# A nanobody against the strands of a BamE domain protein

The surface this nanobody covered was mostly β-strand, with a little loop alongside, on an outer membrane protein assembly factor BamE domain-containing protein from unclassified Betaproteobacteria. Every structure and outcome here was computed, and none was measured in an assay.

Target: MTRTISRLLTVTALTLALAGCGSKLNEENFARIQDDMTEQQVIDLLGTPTETSSMGALGMSGTAAVWRDKNAAISVQFVNGKVRLKQFERAKP

Starting nanobody: QVQLVESGGGLVQPGGSLRLSCAASGSIFIFGAMGWYRQAPGKQRELVAHISRGGSTNYADSVKGRFTISRDNAKNTVYLQMNSLKPEDTAVYYCNELLGPADGYEVIGVSGSGSWGQGTQVTVSS

Here is the predicted structure of the unmutated complex.
């Protein structure tokens, strides 16, 4: 059975916005991620990332973290421990 | 703070070509990956191509075979060669750092602390 959340998802998305059921990977929580939030604050909001990668050079540090489930993904780039870029993805139908 | 300047857009006939440039200053290449995005009127910004620090590329299905992303690290510049342009390619094109889309997902929203430039308009019309 495929995830048949096609055009009916528009109605489900409205319900999801009201209820926020099941997944932390939603538009409400994506909007709550703000510049200057720390990595821990985002983890407190979304839980443990599915994937992370880190690098450091010349007194700077960067981390990219991805939270992913079957319906959505949120990706966040941290520079020197602070949110710089966030990205919301939805599974293709 | 990173500054991004997109250029190379313009008006072109269907089937034509354009080459976009993204000049970056500051520490844009520290994290390696860069992407080209586009936003048509009334639509959300979508990722069209990305390139990793190591040179690996990926493309949206709608542009595969027609667009080529490349980078010149010596010039801190990322390019998008657009061939066989179609009216549906009409949009404002932006470059930015990229976190990489997962296979089977589409980008719905991107936001950051002022990383976006003004973009460059591409119009494909006869």
């Amino acid at each position: 059975m495929t995830r048949t959340i096609s055009r009916l998802l528009t109605v489900t998305a409205l319900t999801l916005a009201l209820a926020g059921c099941g997944s932390k990977l939603n538009e409400e929580n994506f909007a709550r991620i703000q510049d200057d939030m720390t990595e821990q604050q985002v983890i407190d909001l979304l839980g443990t990332p599915t994937e992370t990668s880190s690098m450091g050079a010349l007194g700077m540090s960067g981390t990219a973290a991805v939270w992913r489930d079957k319906n959505a993904a949120i990706s966040v780039q941290f520079v020197n421990g602070k949110v710089r870029l966030k990205q919301f993805e939805r599974a293709k139908p | 703070q990173v500054q991004l300047v997109e250029s190379g857009g313009g008006l072109v006939q269907p089937g034509g070509s354009l080459r976009l440039s993204c000049a970056a200053s500051g520490s844009i290449f520290i994290f390696g990956a860069m992407g080209w995005y586009r936003q048509a009127p009334g639509k959300q910004r979508e990722l069209v191509a990305h390139i990793s620090r190591g040179g690996s590329t990926n493309y949206a299905d709608s542009v595969k075979g027609r667009f080529t992303i490349s980078r010149d690290n010596a010039k801190n510049t990322v390019y998008l060669q657009m061939n066989s342009l179609k009216p549906e390619d009409t949009a404002v094109y932006y470059c930015n750092e990229l976190l990489g889309p997962a296979d089977g997902y589409e980008v719905i929203g991107v936001s950051g602390s002022g990383s976006w430039g003004q973009g460059t308009q591409v119009t494909v019309s006869s």

Numbering runs sequentially along each chain, not by an antibody scheme. The binder's CDR3 lay along the target's strand from Arg84 to Lys92, pairing backbone to backbone, while CDR1 touched the target's Met55, Met60 and Gln77. Each round altered the incumbent, the best design up to then.

## CDR3 across the sheet

Round 1 put asparagine in place of Leu99 and aspartate in place of Glu106, and the variant was predicted to bind about as well as the incumbent. Position 99 gave up packing on the target's Ser75, Val76 and Gln77 for a backbone hydrogen bond to Gln87, while Asp106 added a salt bridge to the target's Lys92. Gains and losses may have cancelled, and the starting design stayed.

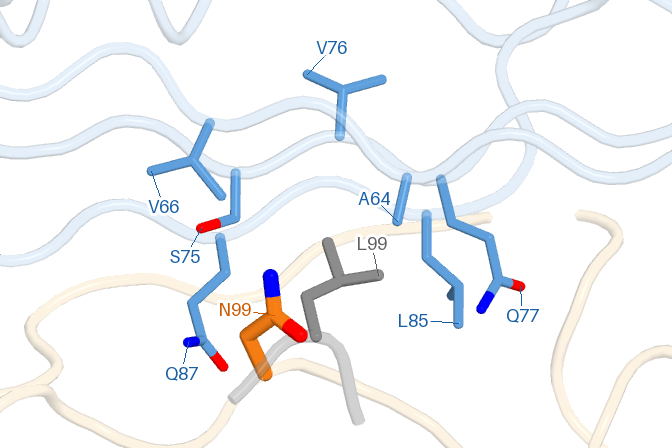
Asparagine in place of Leu99 near the target's Ser75, Gln77 and Gln87, with the old side chain gray, the new one orange and target residues blue. Dashes in these pictures mark polar contacts in a single prediction; the text follows the consensus of the predictions, so the two can differ.

In round 2, proline in place of Tyr105 and serine in place of Glu106 weakened predicted binding. The variant could not be placed reliably. Tyr105 had lain against the target's Arg68, Ala72, Ala73 and Glu89 through Ala91, and proline, short and conformationally restricted, probably could not cover that patch.

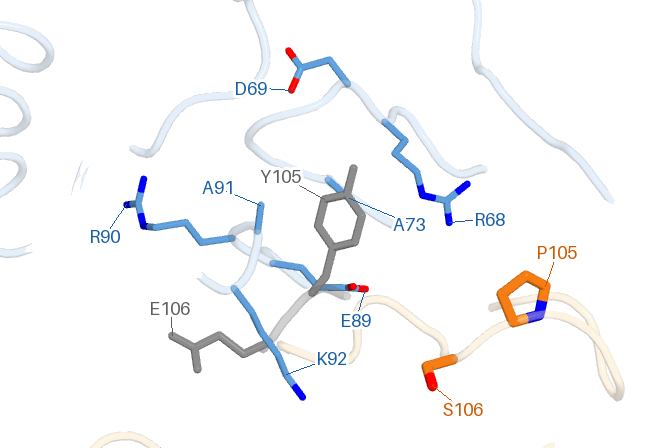
Proline in place of Tyr105 and serine in place of Glu106, laid onto the earlier pose beside the target's Arg68, Arg90 and Lys92.

With leucine in place of Phe31 and valine in place of Tyr105 in round 3, the modelled complex weakened. Its geometry was uncertain. Both changes removed aromatic rings, Phe31's from the target's Met55 and Gln77, so either could have been responsible.

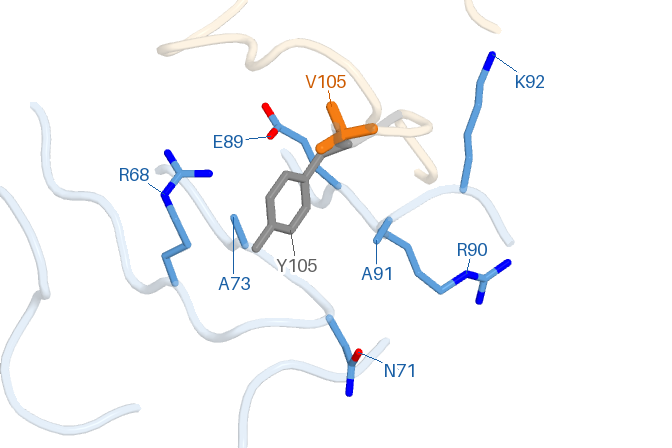
Valine in place of Tyr105, with the target's Arg68, Glu89 and Ala91.

When round 4 put tryptophan in place of Leu99 and tyrosine in place of Ile108, predicted binding went down. No dependable arrangement emerged. Ile108 had packed on the target's Phe88, Glu89 and Arg90 while pairing with Phe88's backbone, and larger rings may have crowded either site.

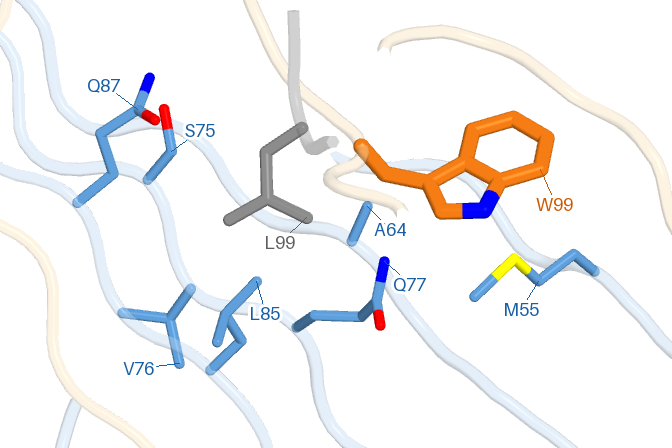
Tryptophan in place of Leu99, among the target's Ser75, Gln77 and Leu85.

The round 5 variant, with threonine in place of Asn96 and tyrosine in place of Val107, was a weaker predicted binder. It lacked a convincing docked structure. Asn96 had made no lasting target contact, whereas Val107, a branched residue suited to strands, had rested on the target's Gln87 and Glu89. That made tyrosine the likelier culprit, though an effect on the nanobody's own fold remained possible.

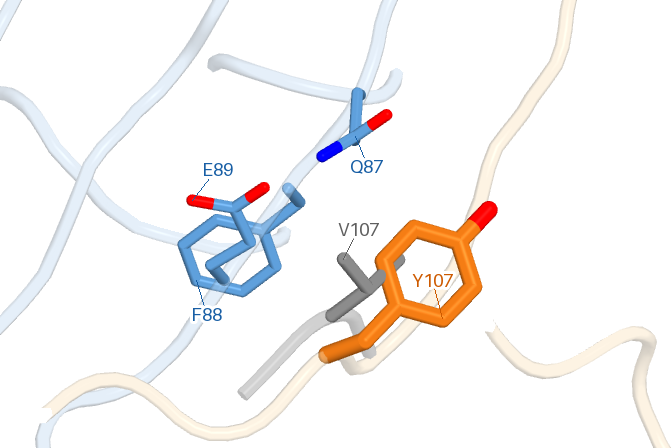
Tyrosine in place of Val107, beside the target's Gln87, Phe88 and Glu89.

In round 6, alanine in place of Glu97 and threonine in place of Tyr105 left predicted binding roughly unchanged, and the incumbent stayed. Position 97 lost its salt bridge to the target's Arg84, while the smaller Thr105 hydrogen-bonded to Glu89 and still packed on Arg90 and Ala91. New packing by the binder's Leu98 and Leu99 may have compensated. Apparently neither the ring nor the salt bridge was indispensable.

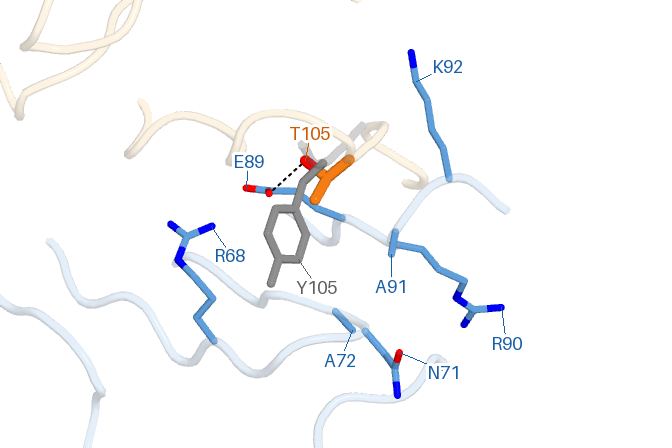
Threonine in place of Tyr105, near the target's Glu89, Arg90 and Ala91.

## CDR1 and the paired strand

Owing to glycine in place of Ser27 and leucine in place of Ser111, the predicted complex weakened in round 7. Its placement was doubtful. Ser27 had touched the target's Met60, and Ser111 had paired with its Lys86. A looser CDR1 or extra bulk on the strand could have explained the loss.

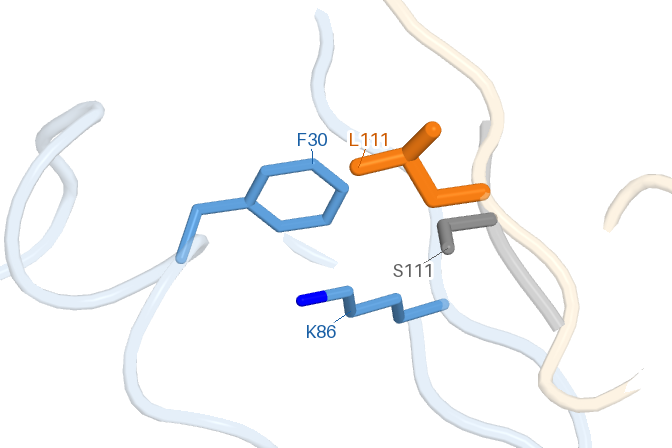
Leucine in place of Ser111, with the target's Phe30 and Lys86.

When round 8 put asparagine in place of Gly32 and methionine in place of Tyr105, predicted binding went up. Asn32 hydrogen-bonded to the target's Gln77, where glycine had offered no steady contact. Flexible Met105 lost tyrosine's hydrogen bond to the target's Asp69 backbone but still covered Ala72 and Glu89 through Ala91. The binder's Ile28 and Phe31 also gained packing. Neither change could be credited alone, and both passed into the new incumbent.

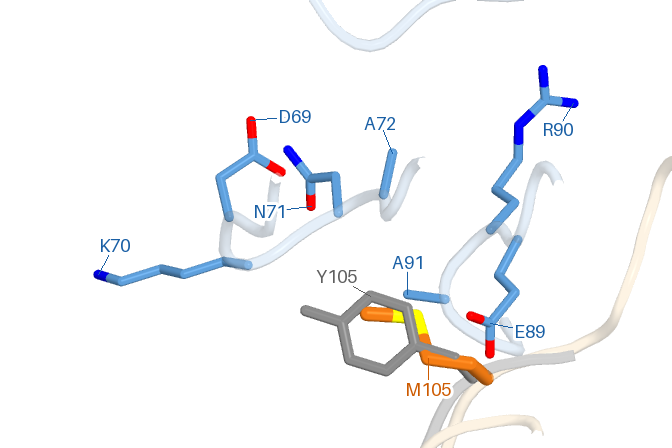
Methionine in place of Tyr105, by the target's Ala72, Glu89, Arg90 and Ala91.

Round 9 tried alanine in place of Leu99 and isoleucine in place of Val107, giving a weaker predicted binder than this incumbent. Leu99 by then spanned the target's Ser75 through Gln77, Leu85 and Gln87, and alanine kept only its backbone hydrogen bond to Gln87. Ile107 touched that glutamine much as valine had. The likely cost was an underfilled site at 99, which the larger asparagine had perhaps avoided.

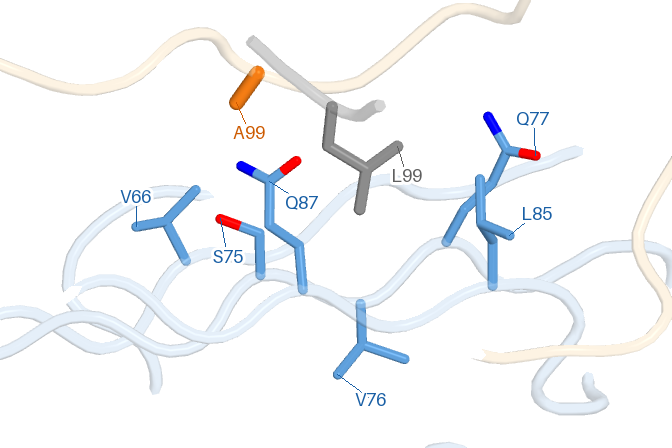
Alanine in place of Leu99, facing the target's Ser75, Gln77, Leu85 and Gln87.

In round 10, isoleucine in place of Phe31 and tyrosine in place of Asn32 weakened computed binding. The model did not settle on a position. The changes removed the ring lying on the target's Met55 and Ala57 and the amide bonded to its Gln77, either a plausible loss.

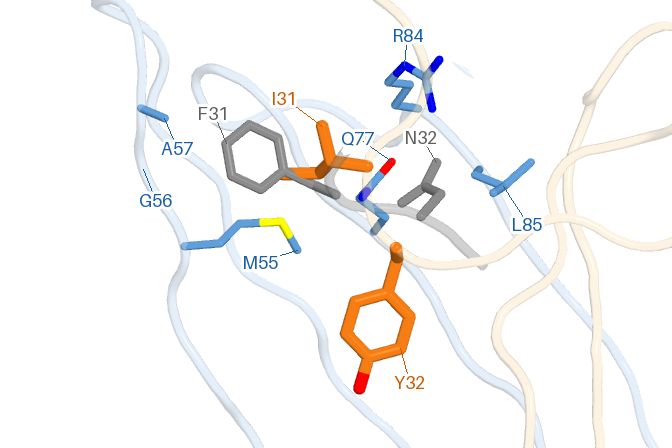
Isoleucine in place of Phe31 and tyrosine in place of Asn32, laid onto the earlier pose near the target's Met55, Ala57 and Gln77.

## Around the target's Gln87 and Phe88

With glutamine in place of both Val107 and Val110 in round 11, the predicted complex weakened sharply. No trustworthy structure resulted. Both valines had packed on the target's Gln87, and Val110 on Leu85 too. Long polar side chains probably replaced that compact, greasy surface poorly.

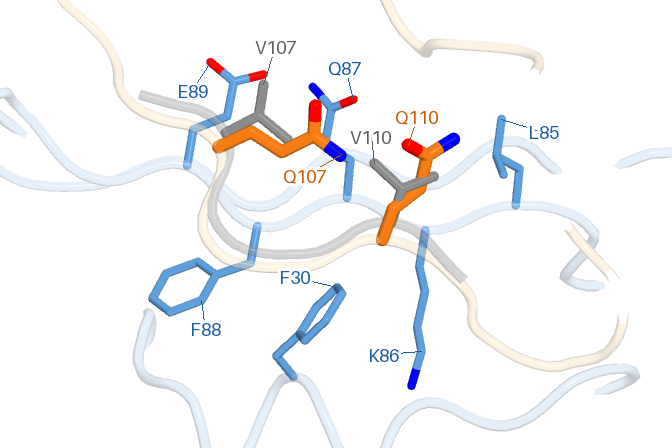
Glutamine in place of Val107 and Val110, along the target's Leu85, Gln87 and Glu89.

When round 12 put serine in place of Val107 and arginine in place of Gly109, predicted binding fell steeply. The docking was unreliable. Serine offered less to pack on the target's Gln87, and arginine added length and positive charge where glycine had paired with the target's Phe88. Their effects could not be separated.

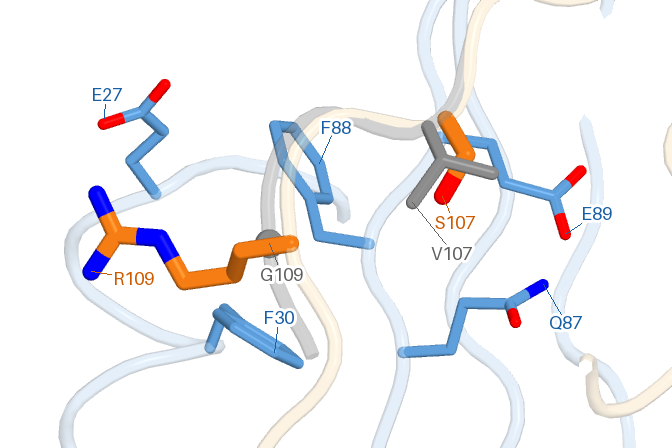
Arginine in place of Gly109 and serine in place of Val107, near the target's Glu27, Phe30 and Gln87.

The round 13 variant, with isoleucine in place of Gly104 and tyrosine in place of Ile108, was a far weaker predicted binder. Its orientation remained unresolved. Gly104 had paired with the target's Lys92, perhaps using a backbone shape that side chains disfavor, and tyrosine again replaced the isoleucine packed on the target's Phe88.

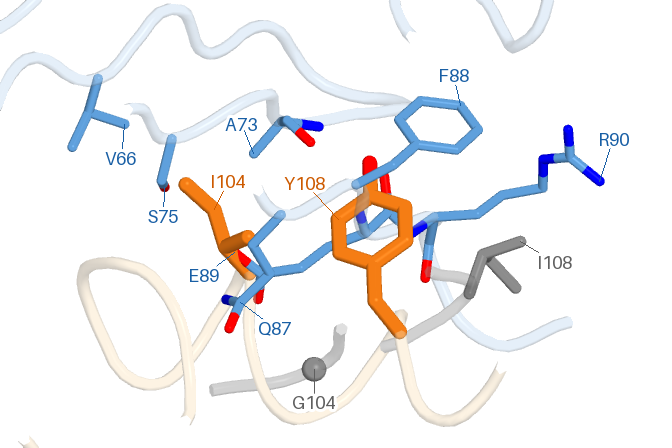
Tyrosine in place of Ile108 and isoleucine in place of Gly104, laid onto the earlier pose by the target's Phe88, Glu89 and Arg90.

In round 14, lysine in place of Gly104 and arginine in place of Ile108 weakened predicted binding. Again the model was uncertain. Positive charges near the target's Lys92 and Arg90 may have been unwelcome, but since uncharged replacements had also fared poorly, shape seemed the more general explanation.

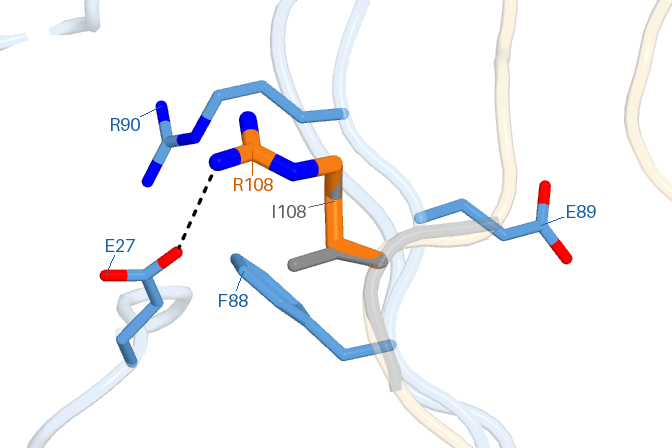
Arginine in place of Ile108, beside the target's Glu27, Phe88 and Arg90.

## The flanks of the CDR3 contact

Owing to lysine in place of Gly100 and glutamate in place of Gly109, the predicted complex strengthened greatly in round 15. Lys100, like glycine, only grazed the target's Gln87 and Glu89. Glu109 kept the backbone pairing with the target's Phe88 and added packing on its helical Phe30, while the binder's Met105 reached the target's Asn71. These modest additions did not fully explain so large a gain. Both changes were carried forward.

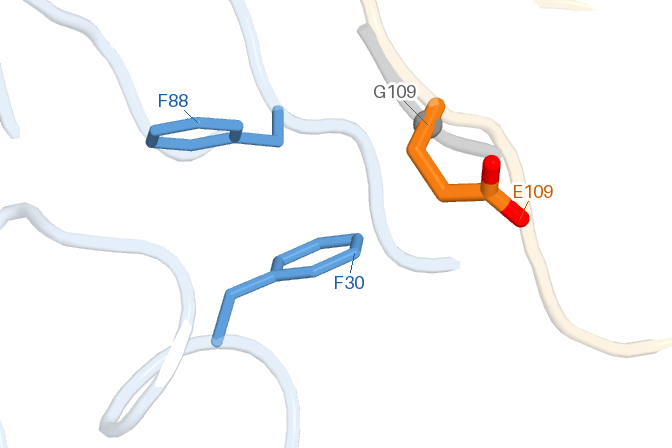
Glutamate in place of Gly109, with the target's Phe30 and Phe88.

When round 16 put histidine in place of Arg53 and tyrosine in place of Ala102, predicted binding went up. Position 53, in CDR2, made no stable target contact before or after. Tyr102 retained alanine's backbone hydrogen bond to the target's Glu89, packed on Val66 and Arg68, and hydrogen-bonded to Glu51. A ring with a polar tip suited that mixed surface and probably supplied the gain, although it was not tested alone. Both changes were kept.

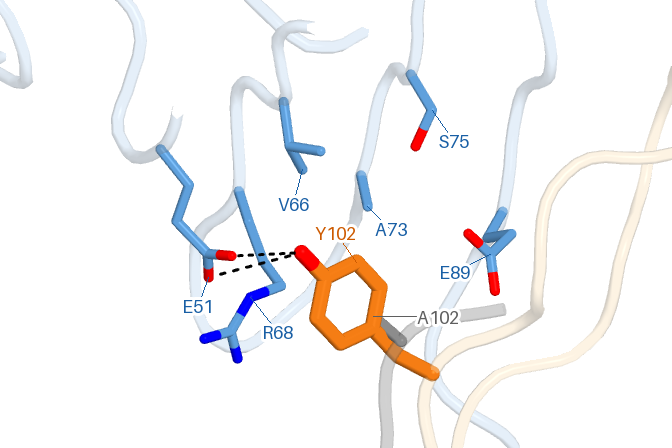
Tyrosine in place of Ala102, among the target's Glu51, Val66, Arg68 and Glu89.

## What this surface wanted

The round 16 design was the best overall, predicted to bind far better than the start and with a confidently modelled interface. It carried Asn32, His53, Lys100, Tyr102, Met105 and Glu109.

Final nanobody: QVQLVESGGGLVQPGGSLRLSCAASGSIFIFNAMGWYRQAPGKQRELVAHISHGGSTNYADSVKGRFTISRDNAKNTVYLQMNSLKPEDTAVYYCNELLKPYDGMEVIEVSGSGSWGQGTQVTVSS

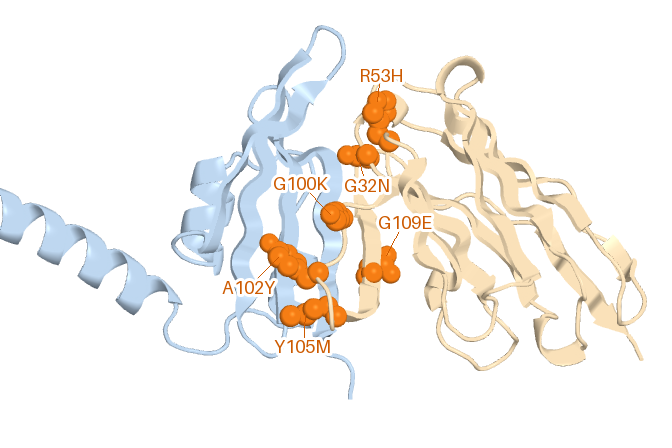
The whole final complex, with the target pale blue, the binder pale orange and side chains that differ from the start as orange spheres.

The predictions favored a CDR3 paired with the target's strand through the backbones of binder positions 104, 106, 108, 109, 111 and 113. Along it, they favored glycine at 104 and compact, branched hydrophobic residues at 107, 108 and 110, with leucine at 99 filling the neighboring site. Around that core, they favored the binder's Asn32 toward the target's Gln77, Tyr102 toward Glu51 and Arg68, Met105 over Ala72 and Arg90, and Glu109 against Phe30.

Because changes came in pairs, the warnings were provisional. The predictions disfavored tryptophan or alanine at 99, proline or valine at 105, aromatic or polar replacements at 107 and 108, arginine at 109, glutamine at 110, leucine at 111, and loss of the binder's Phe31 or Gly104.